# Reshaping a minibinder for a YchJ-like domain, one variant at a time

The surface to be covered is a groove on a bacterial YchJ-like protein with a middle NTF2-like domain. One side is an open sheet bearing charged side chains, one edge is a greasy strand that runs into a loose tail, and the far end is a pocket lined with aromatic rings. The binder is a small helical protein of 92 residues.

Target sequence: MTVSLCPCLSNKTYQTCCKPFHDGVAFPKTAIELMRSRYSAYVLQLTDYLVLSTHPDKQNRGLKESILQSMKDTQWINLKILKSSLGLEIDKIGKVEFQADYINSNNHETLHEISRFKRHKSNWVYYDGIIMNNP

Starting binder sequence: MSREEILRELRELARRAREEGASREEFQRRLAELLRRQRRRLVPREEGESEEEYARRWADAVRALLFDGIDDILDRAGDLRGRKGFPPYYDQ

Folding the sequences together gives this model.
């Protein structure tokens, strides 16, 4: 695997897309960039990045364990961003609606979520969301 | 009018979930049930419309409703226990 497209499905290579964010040498400038960086972090099982990119108010004692459990039997297949509001470089809040397809314990499922993002110390972080579907 | 009435019901549902200490999963279940119950109010069926056409209009209407109302709804619900964020998937 000499060339890796970024798992976030941006059509860029991992090195030029999400790797700088995962390595901590750059920070997402928009809520959508943050959301894609978190999606690729799930694909690449980068648990620490997912914790660090969650707003501190939402980092309870069980967060890292919940993330680890979600990765255990989950293979992410696809990501589609359906809508966004605010979340631009000048904004302090953002909303993103997306669908992510995955296989969990041989079951093919779709996560459909409207997620909220906020700035914490100038950086975009995940805040919370509403899950639209519930198979 | 129906849209605003349904948003009001969703906000009340969020308030009650917070008061009861409901889990996020239980809140999500109640939310889905409320929307299903209000389906015909939110999206009246059109004459000659196929099931597929109606399902698409229903999905679009729910998406728009929740996208517009998410701040009011989640701020009232507060920090419900259970699954956190996009996503850690909650493994049973």
């Amino acid at each position: 695997m000499t060339v890796s497209l970024c798992p976030c499905l941006s059509n860029k290579t991992y090195q030029t897309c999400c790797k700088p964010f995962h390595d901590g040498v750059a920070f997402p400038k928009t809520a959508i960039e943050l959301m894609r960086s978190r999606y690729s972090a799930y694909v690449l099982q980068l648990t620490d990045y997912l914790v660090l990119s969650t707003h501190p108010d939402k980092q309870n004692r069980g967060l890292k364990e919940s993330i680890l459990q979600s990765m255990k039997d989950t293979q992410w297949i696809n990501l589609k961003i359906l809508k966004s509001s605010l979340g631009l470089e000048i904004d302090k809040i953002g909303k993103v609606e997306f669908q992510a397809d995955y296989i969990n314990s041989n079951n093919h499922e779709t996560l459909h979520e409207i997620s909220r993002f906020k700035r914490h110390k100038s950086n975009w972080v995940y805040y919370d969301g509403i899950i639209m579907n519930n198979p | 009018m129906s849209r605003e009435e349904i948003l009001r019901e969703l906000r009340e549902l969020a308030r009650r979930a917070r008061e009861e200490g409901a889990s996020r999963e239980e809140f999500q279940r109640r939310l889905a049930e409320l929307l299903r119950r209000q389906r015909r109010r939110l999206v009246p069926r059109e004459e000659g419309e196929s099931e597929e056409e109606y399902a698409r209009r229903w999905a679009d209407a729910v998406r728009a409703l929740l996208f517009d109302g998410i701040d009011d709804i989640l701020d009232r619900a507060g920090d419900l226990r259970g699954r956190k964020g996009f996503p850690p998937y909650y493994d049973q």

On the target, Lys83, Lys95, Glu97 and Arg116 supply the charge on the sheet. Gly129, Ile130 and Ile131 form the greasy edge, and Met132 to Pro135 the tail. Tyr39, Tyr42, Trp76, Phe98 and Leu111 line the pocket. The binder lays its second and third helices over the sheet and edge, and sends its C-terminal segment toward the pocket.

Everything here is computed, not measured: the structures are models, and each verdict comes from a prediction model's score of the interface rather than from an assay. Each variant is compared with the incumbent, the best design so far, which at first is the starting design.

1. The first variant is Gly85Val, in the loop before the binder's last helix. Gly85 lies only lightly against the target's Glu113 and Tyr126. The substitution is predicted to be harmful, and the incumbent stays. Val85 finds no lasting contact, the binder shifts, and Gln28 and Arg83 both lose contacts with the target's Ile131. A bulkier side chain probably crowds this tight spot.

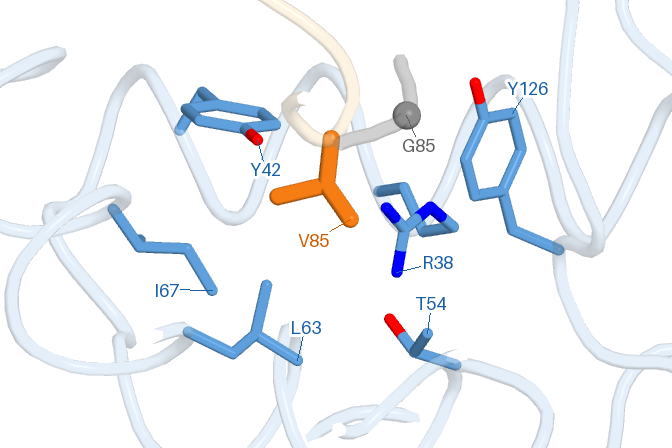
Close-up of Gly85Val, with the old side chain gray, the new one orange and target residues, including Arg38, Tyr42 and Tyr126, blue. Each close-up shows one of several predicted models, with close polar atoms joined by dashes; the text counts only contacts that most of the models share.

2. Next comes Asp68Ala, on the third helix. Asp68 just grazes the target's Lys95. The result is a large predicted loss, so the incumbent is kept. The model no longer places the binder with confidence, so new contacts cannot be read. Removing a negative charge near a lysine may contribute, but so slight a contact does not explain so large an effect.

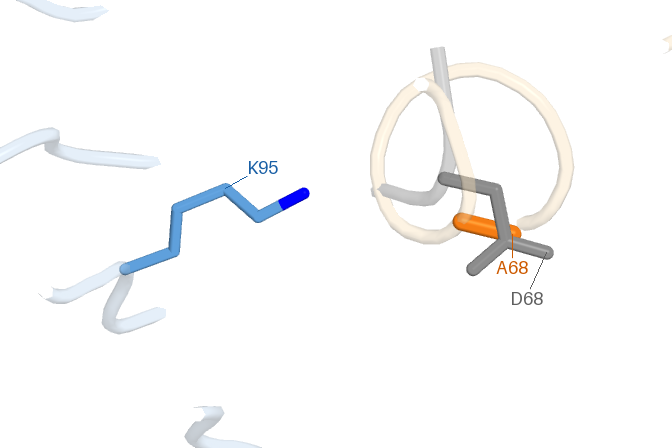
Close-up of Asp68Ala beside the target's Lys95.

3. Leu66Ala trims a side chain on the same helix, where Leu66 rests against the target's Met132. This substitution is predicted to be neutral, and the incumbent is unchanged. Ala66 still reaches Met132, and the binder's Ile73 picks up contact with Ile130. The extra bulk of leucine seems to matter little here.

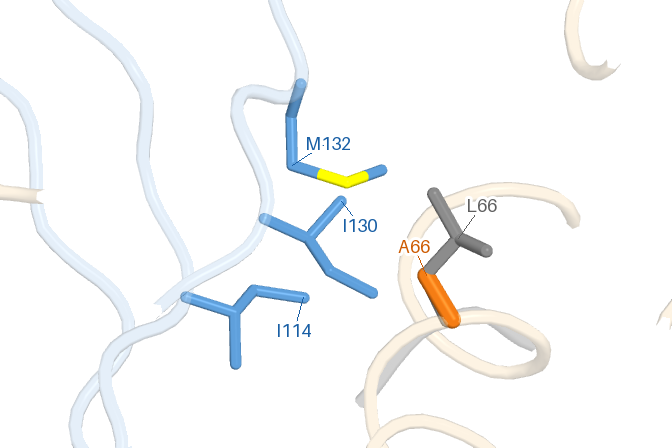
Close-up of Leu66Ala near the target's Ile114, Ile130 and Met132.

4. Asp71Ile + Phe86Ile changes two sites. Asp71 forms salt bridges with the target's Lys95 and Arg116. Phe86 packs against Tyr39, Phe98, Leu111 and Tyr126, while its backbone hydrogen-bonds to Arg38 and Tyr42. Together the substitutions are predicted to be severely deleterious, and the incumbent holds. The modelled placement is too uncertain to interpret. Isoleucine cannot replace the charge of aspartate or the aromatic ring of phenylalanine, but the pair does not show which loss matters more.

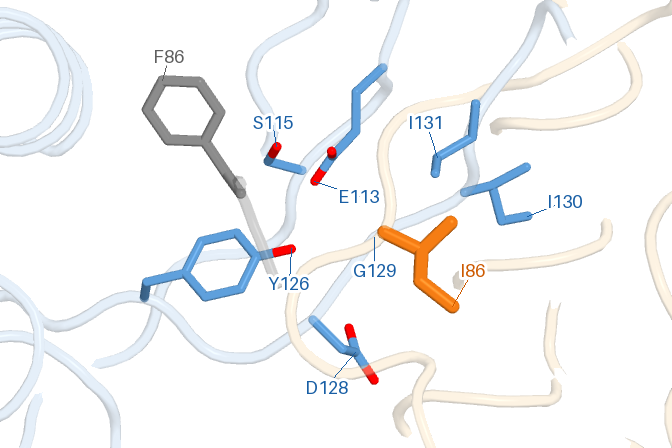
Close-up of Phe86Ile, laid onto the earlier design's pose, near the target's Tyr126, Ile130 and Ile131.

5. Gln28Leu + Arg83Leu puts two leucines near the greasy edge. Gln28 packs on the target's Ile130 and Ile131, and its side chain hydrogen-bonds to the backbone of Ile131. Arg83 also packs on Ile131. The predicted effect is negative, and the incumbent remains. The binder settles into a different pose in which neither leucine keeps a steady contact. Leucine cannot make the hydrogen bond that glutamine made, a likely part of the loss, though the two changes are not separated.

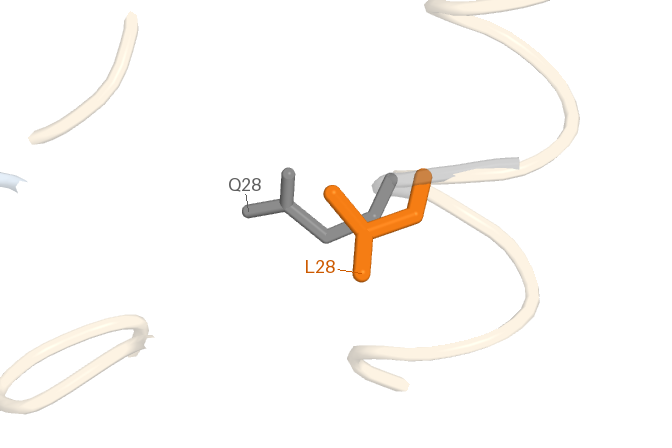
Close-up of Gln28Leu, with the old binder laid onto the new pose and no target residue close enough to be drawn.

6. Ile70Leu is a subtle swap in the middle of the third helix. Ile70 packs on the target's Lys95, Ile114, Arg116 and Ile130. The substitution is predicted to be harmless but no improvement, so the incumbent stays. Leu70 touches the same four residues, as might be expected of a side chain of equal size and similar greasiness.

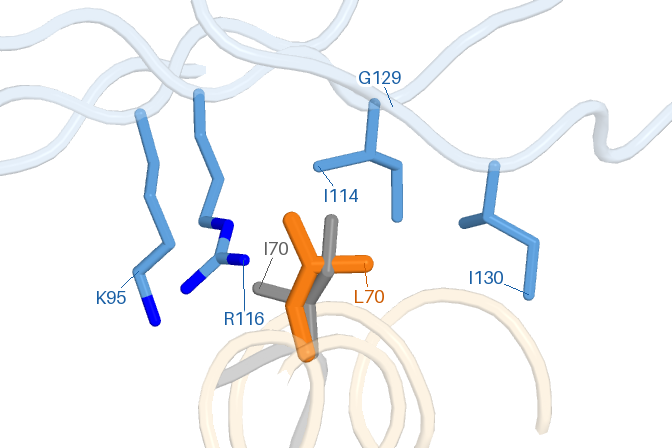
Close-up of Ile70Leu among the target's Lys95, Ile114, Arg116, Gly129 and Ile130.

7. Leu66Val + Leu74Tyr returns to position 66 and adds a change one helical stretch further along. Leu66 packs on the target's Met132, and Leu74 on Gly129 and Ile130. This variant is predicted to diminish binding greatly, and the incumbent is retained. No reliable pose emerges. Since alanine was tolerated at 66, the larger, more polar Tyr74 is the likelier culprit, but it is not tested alone.

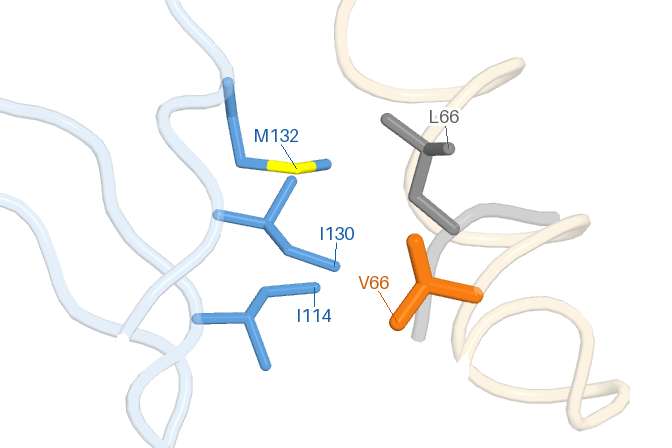
Close-up of Leu66Val near the target's Ile114, Ile130 and Met132.

8. Leu74Phe + Gly85Phe places an aromatic ring at each of two sites already visited. Leu74 sits on the target's Gly129 and Ile130, and Gly85 lies lightly against Glu113 and Tyr126. A large predicted loss follows, leaving the incumbent in place. Again the model gives no dependable arrangement. Too much bulk is a plausible cause at either site, and the pair cannot say which.

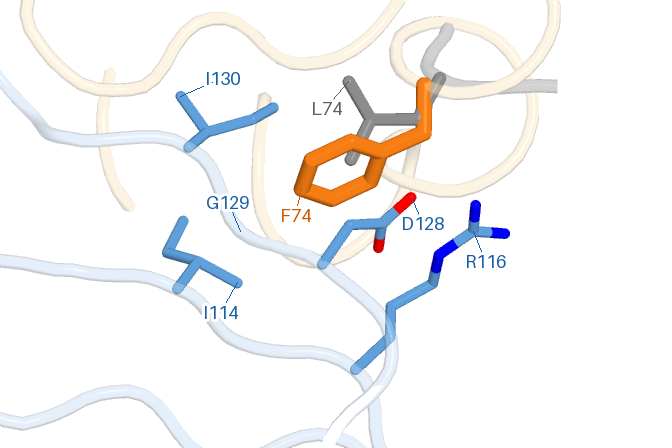
Close-up of Leu74Phe near the target's Ile114, Arg116, Gly129 and Ile130.

9. Asp91Phe + Gln92Gly alters the binder's C-terminal end, where neither Asp91 nor Gln92 holds a steady contact with the target. The predicted effect is positive, and this variant becomes the incumbent. The binder shifts, and Phe91 enters the pocket, packing on Tyr39, Tyr42, Trp76, Phe98 and Leu111, while its backbone hydrogen-bonds to Arg38. The backbone of Gly92 hydrogen-bonds to Glu113. Phe86 gives up Phe98 and Leu111, and Arg83 gives up Ile131, which Tyr89 now touches. A greasy ring in a greasy pocket probably helps, though the two substitutions arrive together.

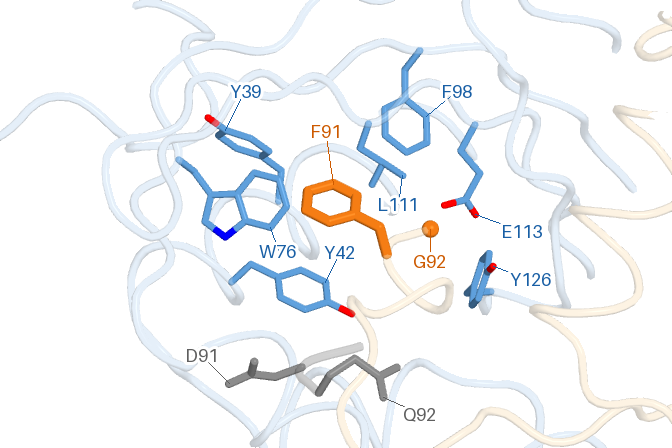
Close-up of Asp91Phe + Gln92Gly, with the old binder laid onto the new pose, near the target's Tyr39, Tyr42, Trp76, Phe98, Leu111 and Glu113.

10. Arg63Gln + Gly92His is built on that new incumbent. Arg63, on the third helix, forms a salt bridge with the target's Glu97 and packs on His112 and Met132. Gly92 offers its backbone to Glu113. The pair is predicted to be highly deleterious, and the incumbent stands. The complex is not modelled confidently. Glutamine has no charge to pair with Glu97, which may contribute, but the histidine cannot be excluded.

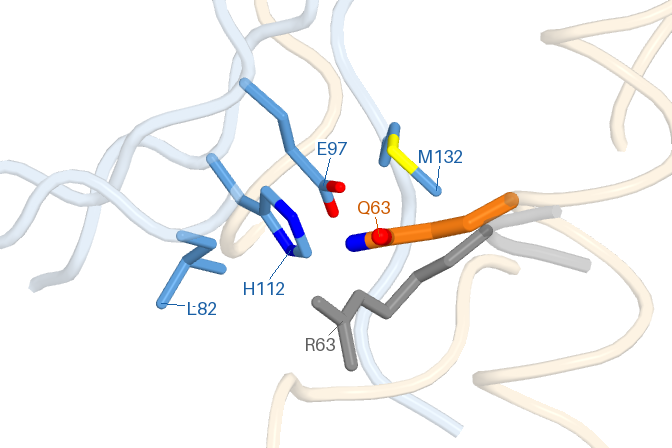
Close-up of Arg63Gln, laid onto the earlier design's pose, near the target's Leu82, Glu97, His112 and Met132.

11. Arg63Asn + Asp75Gly removes two charges from the third helix. Arg63 has the contacts just described, and Asp75 forms a salt bridge with the target's Arg116. The predicted effect is strongly negative, so the incumbent is not replaced. With the pose unresolved, the contacts offer no detail. Losing both charged partners is a reasonable explanation, without showing how the harm divides.

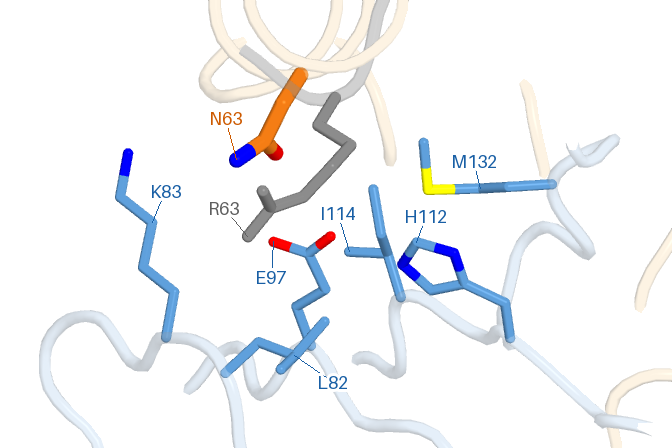
Close-up of Arg63Asn, laid onto the earlier design's pose, near the target's Lys83, Glu97, His112 and Met132.

12. Gln28His + Arg63Lys is gentler on paper. Gln28 packs on the target's Ile130 and Ile131 and hydrogen-bonds to the backbone of Ile131, while Arg63 pairs with Glu97. Even so, the variant is predicted to be very harmful, and the incumbent is kept. The model cannot commit to a binding pose. Lysine keeps the positive charge, so charge alone does not account for the result, and the cause stays open.

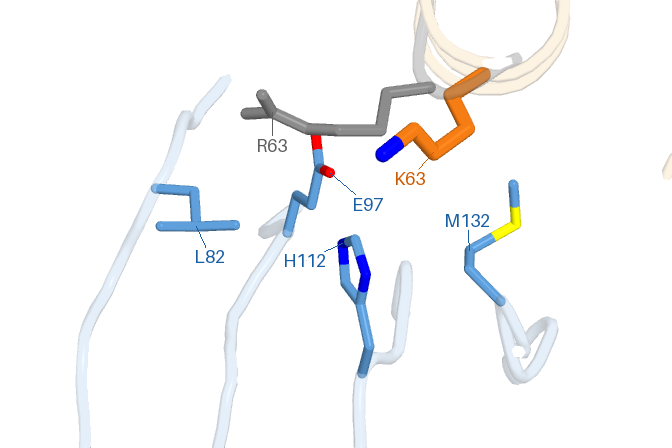
Close-up of Arg63Lys near the target's Leu82, Glu97, His112 and Met132.

13. Ala32Phe enlarges a small residue on the second helix. Ala32 merely brushes the target's Asn133. The substitution is predicted to boost binding, and the variant becomes the incumbent. Phe32 packs on Ile130, Ile131, Met132 and Asn134, at the cost of Arg63's contact with Met132. The large greasy ring likely covers surface that alanine leaves exposed.

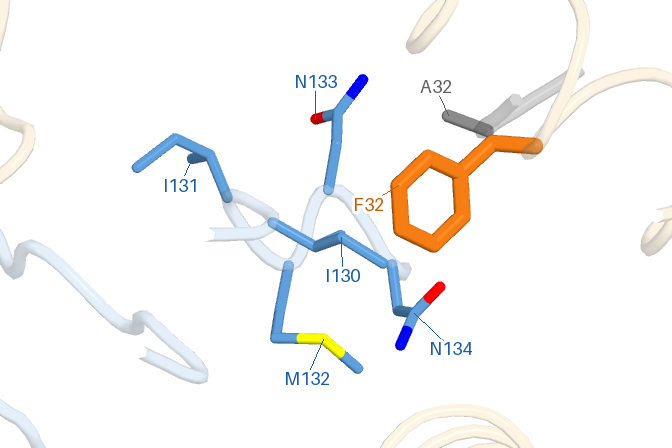
Close-up of Ala32Phe among the target's Ile130, Ile131, Met132, Asn133 and Asn134.

14. Arg24Tyr + Gln28Asn changes two positions on the same helix. In this incumbent Arg24 has no steady contact, while Gln28 packs on the target's Ile130 and Ile131 and hydrogen-bonds to the backbone of Ile131. A further predicted gain results, and the pair is carried forward. Tyr24 packs on Ile131, and its side chain hydrogen-bonds to the backbone of Gly129 and Ile131. Asn28 keeps its hydrogen bond but not the packing. Leu66 gains Ile130, and Asp71 loses its salt bridge with Lys95. Tyrosine, both aromatic and polar, seems suited to this edge.

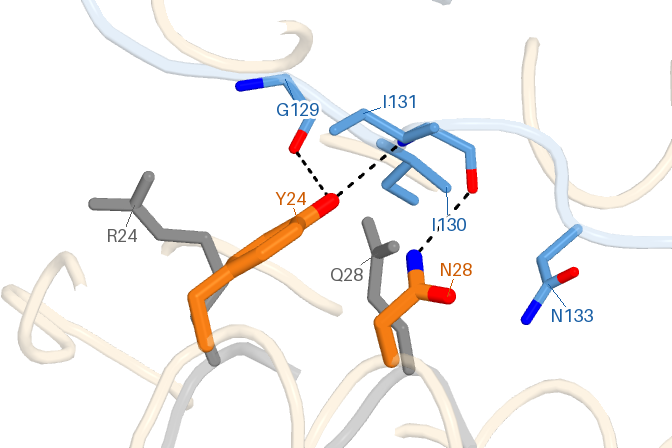
Close-up of Arg24Tyr + Gln28Asn near the target's Gly129, Ile130, Ile131 and Asn133.

15. Tyr24Leu tests the new tyrosine alone, with its packing on the target's Ile131 and its hydrogen bonds to the backbone of Gly129 and Ile131. The substitution is predicted to be deleterious, and the incumbent stays. Leu24 makes no steady contact, although Tyr90 newly packs on Glu113 and Ile131. Leucine lacks a polar group for hydrogen bonding, which probably explains much of the loss.

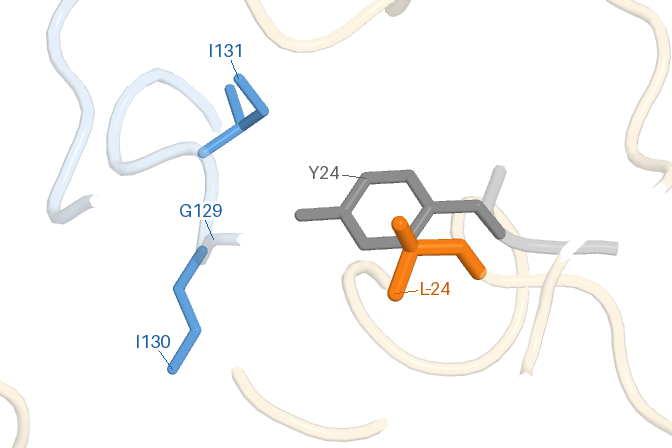
Close-up of Tyr24Leu near the target's Gly129, Ile130 and Ile131.

16. Phe91Leu probes the pocket, where Phe91 packs on the target's Tyr39, Tyr42, Trp76, Phe98 and Leu111 and its backbone hydrogen-bonds to Arg38. The predicted effect is neutral, and the incumbent is unchanged. Leu91 keeps all of these contacts except Tyr39. The pocket appears to ask for a large greasy side chain, not strictly an aromatic one.

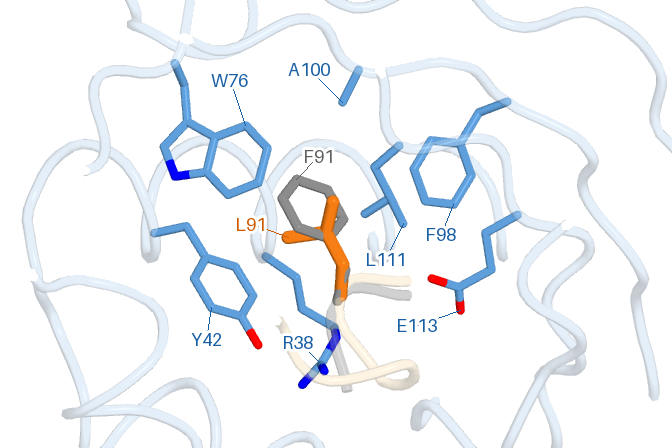
Close-up of Phe91Leu near the target's Arg38, Tyr42, Trp76, Phe98 and Leu111.

17. Tyr90Gly strips the side chain from the residue beside Phe91. Tyr90 meets the target through its backbone, which hydrogen-bonds to Arg38. The variant is predicted to be neither helpful nor harmful, so the incumbent remains. The backbone of Gly90 hydrogen-bonds to Tyr42 instead, and Asp79 loses its salt bridge with Lys58. The tyrosine side chain seems dispensable here.

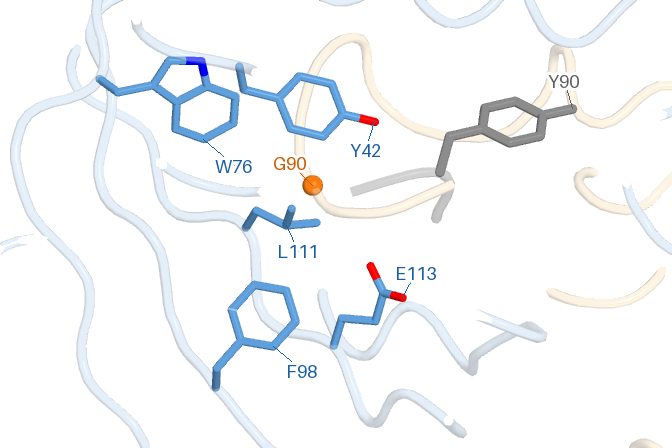
Close-up of Tyr90Gly, with the old binder laid onto the new pose, near the target's Tyr42, Trp76, Phe98, Leu111 and Glu113.

The best design overall is therefore the variant from paragraph 14. It carries Arg24Tyr, Gln28Asn, Ala32Phe, Asp91Phe and Gln92Gly, and is predicted to be far better than the starting design.

Final binder sequence: MSREEILRELRELARRAREEGASYEEFNRRLFELLRRQRRRLVPREEGESEEEYARRWADAVRALLFDGIDDILDRAGDLRGRKGFPPYYFG

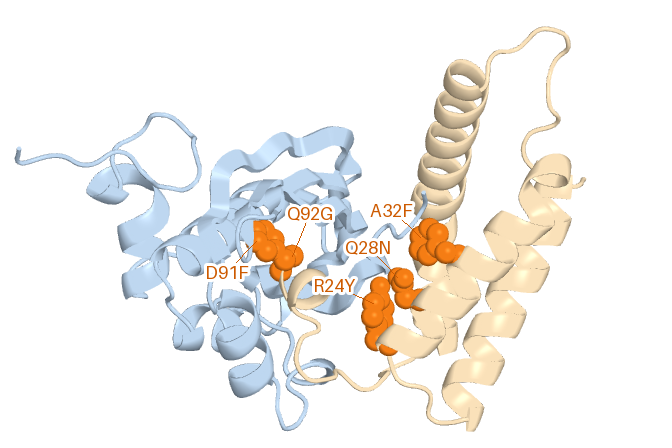
The whole final complex, with the target pale blue, the binder pale orange and the side chains that differ from the start as orange spheres.

What does this target want from a binder? Along its greasy edge and tail, the predictions favor a second helix with a large aromatic residue at 32 and a tyrosine at 24, which outperforms leucine there. Position 28 seems to suit a side chain that can hydrogen-bond to the backbone of Ile131. Asparagine does so in the final design, while leucine and histidine appear only in losing pairs.

Over the sheet, the third helix is best left largely alone. Keep Asp68, whose loss is costly for reasons the contacts do not reveal. Keep Arg63 facing Glu97, and Asp71 and Asp75 facing Arg116, though each was changed only alongside another residue. Position 70 accepts isoleucine or leucine, and 66 tolerates alanine. Leucine is the safe choice at 74, since both variants with an aromatic there fail, again in pairs. Phe67, never varied, packs among Lys83, Lys95, Glu97 and Ile114 and is worth preserving.

At the pocket, the predictions favor a large greasy side chain at 91, either phenylalanine or leucine, while 90 can lose its side chain. Glycine suits 85, where valine alone is harmful, and it accompanies the gain at 92. Above all, avoid adding bulk at 85, and avoid trading hydrogen-bonding side chains for purely greasy ones along the edge at 24 and, more tentatively, 28.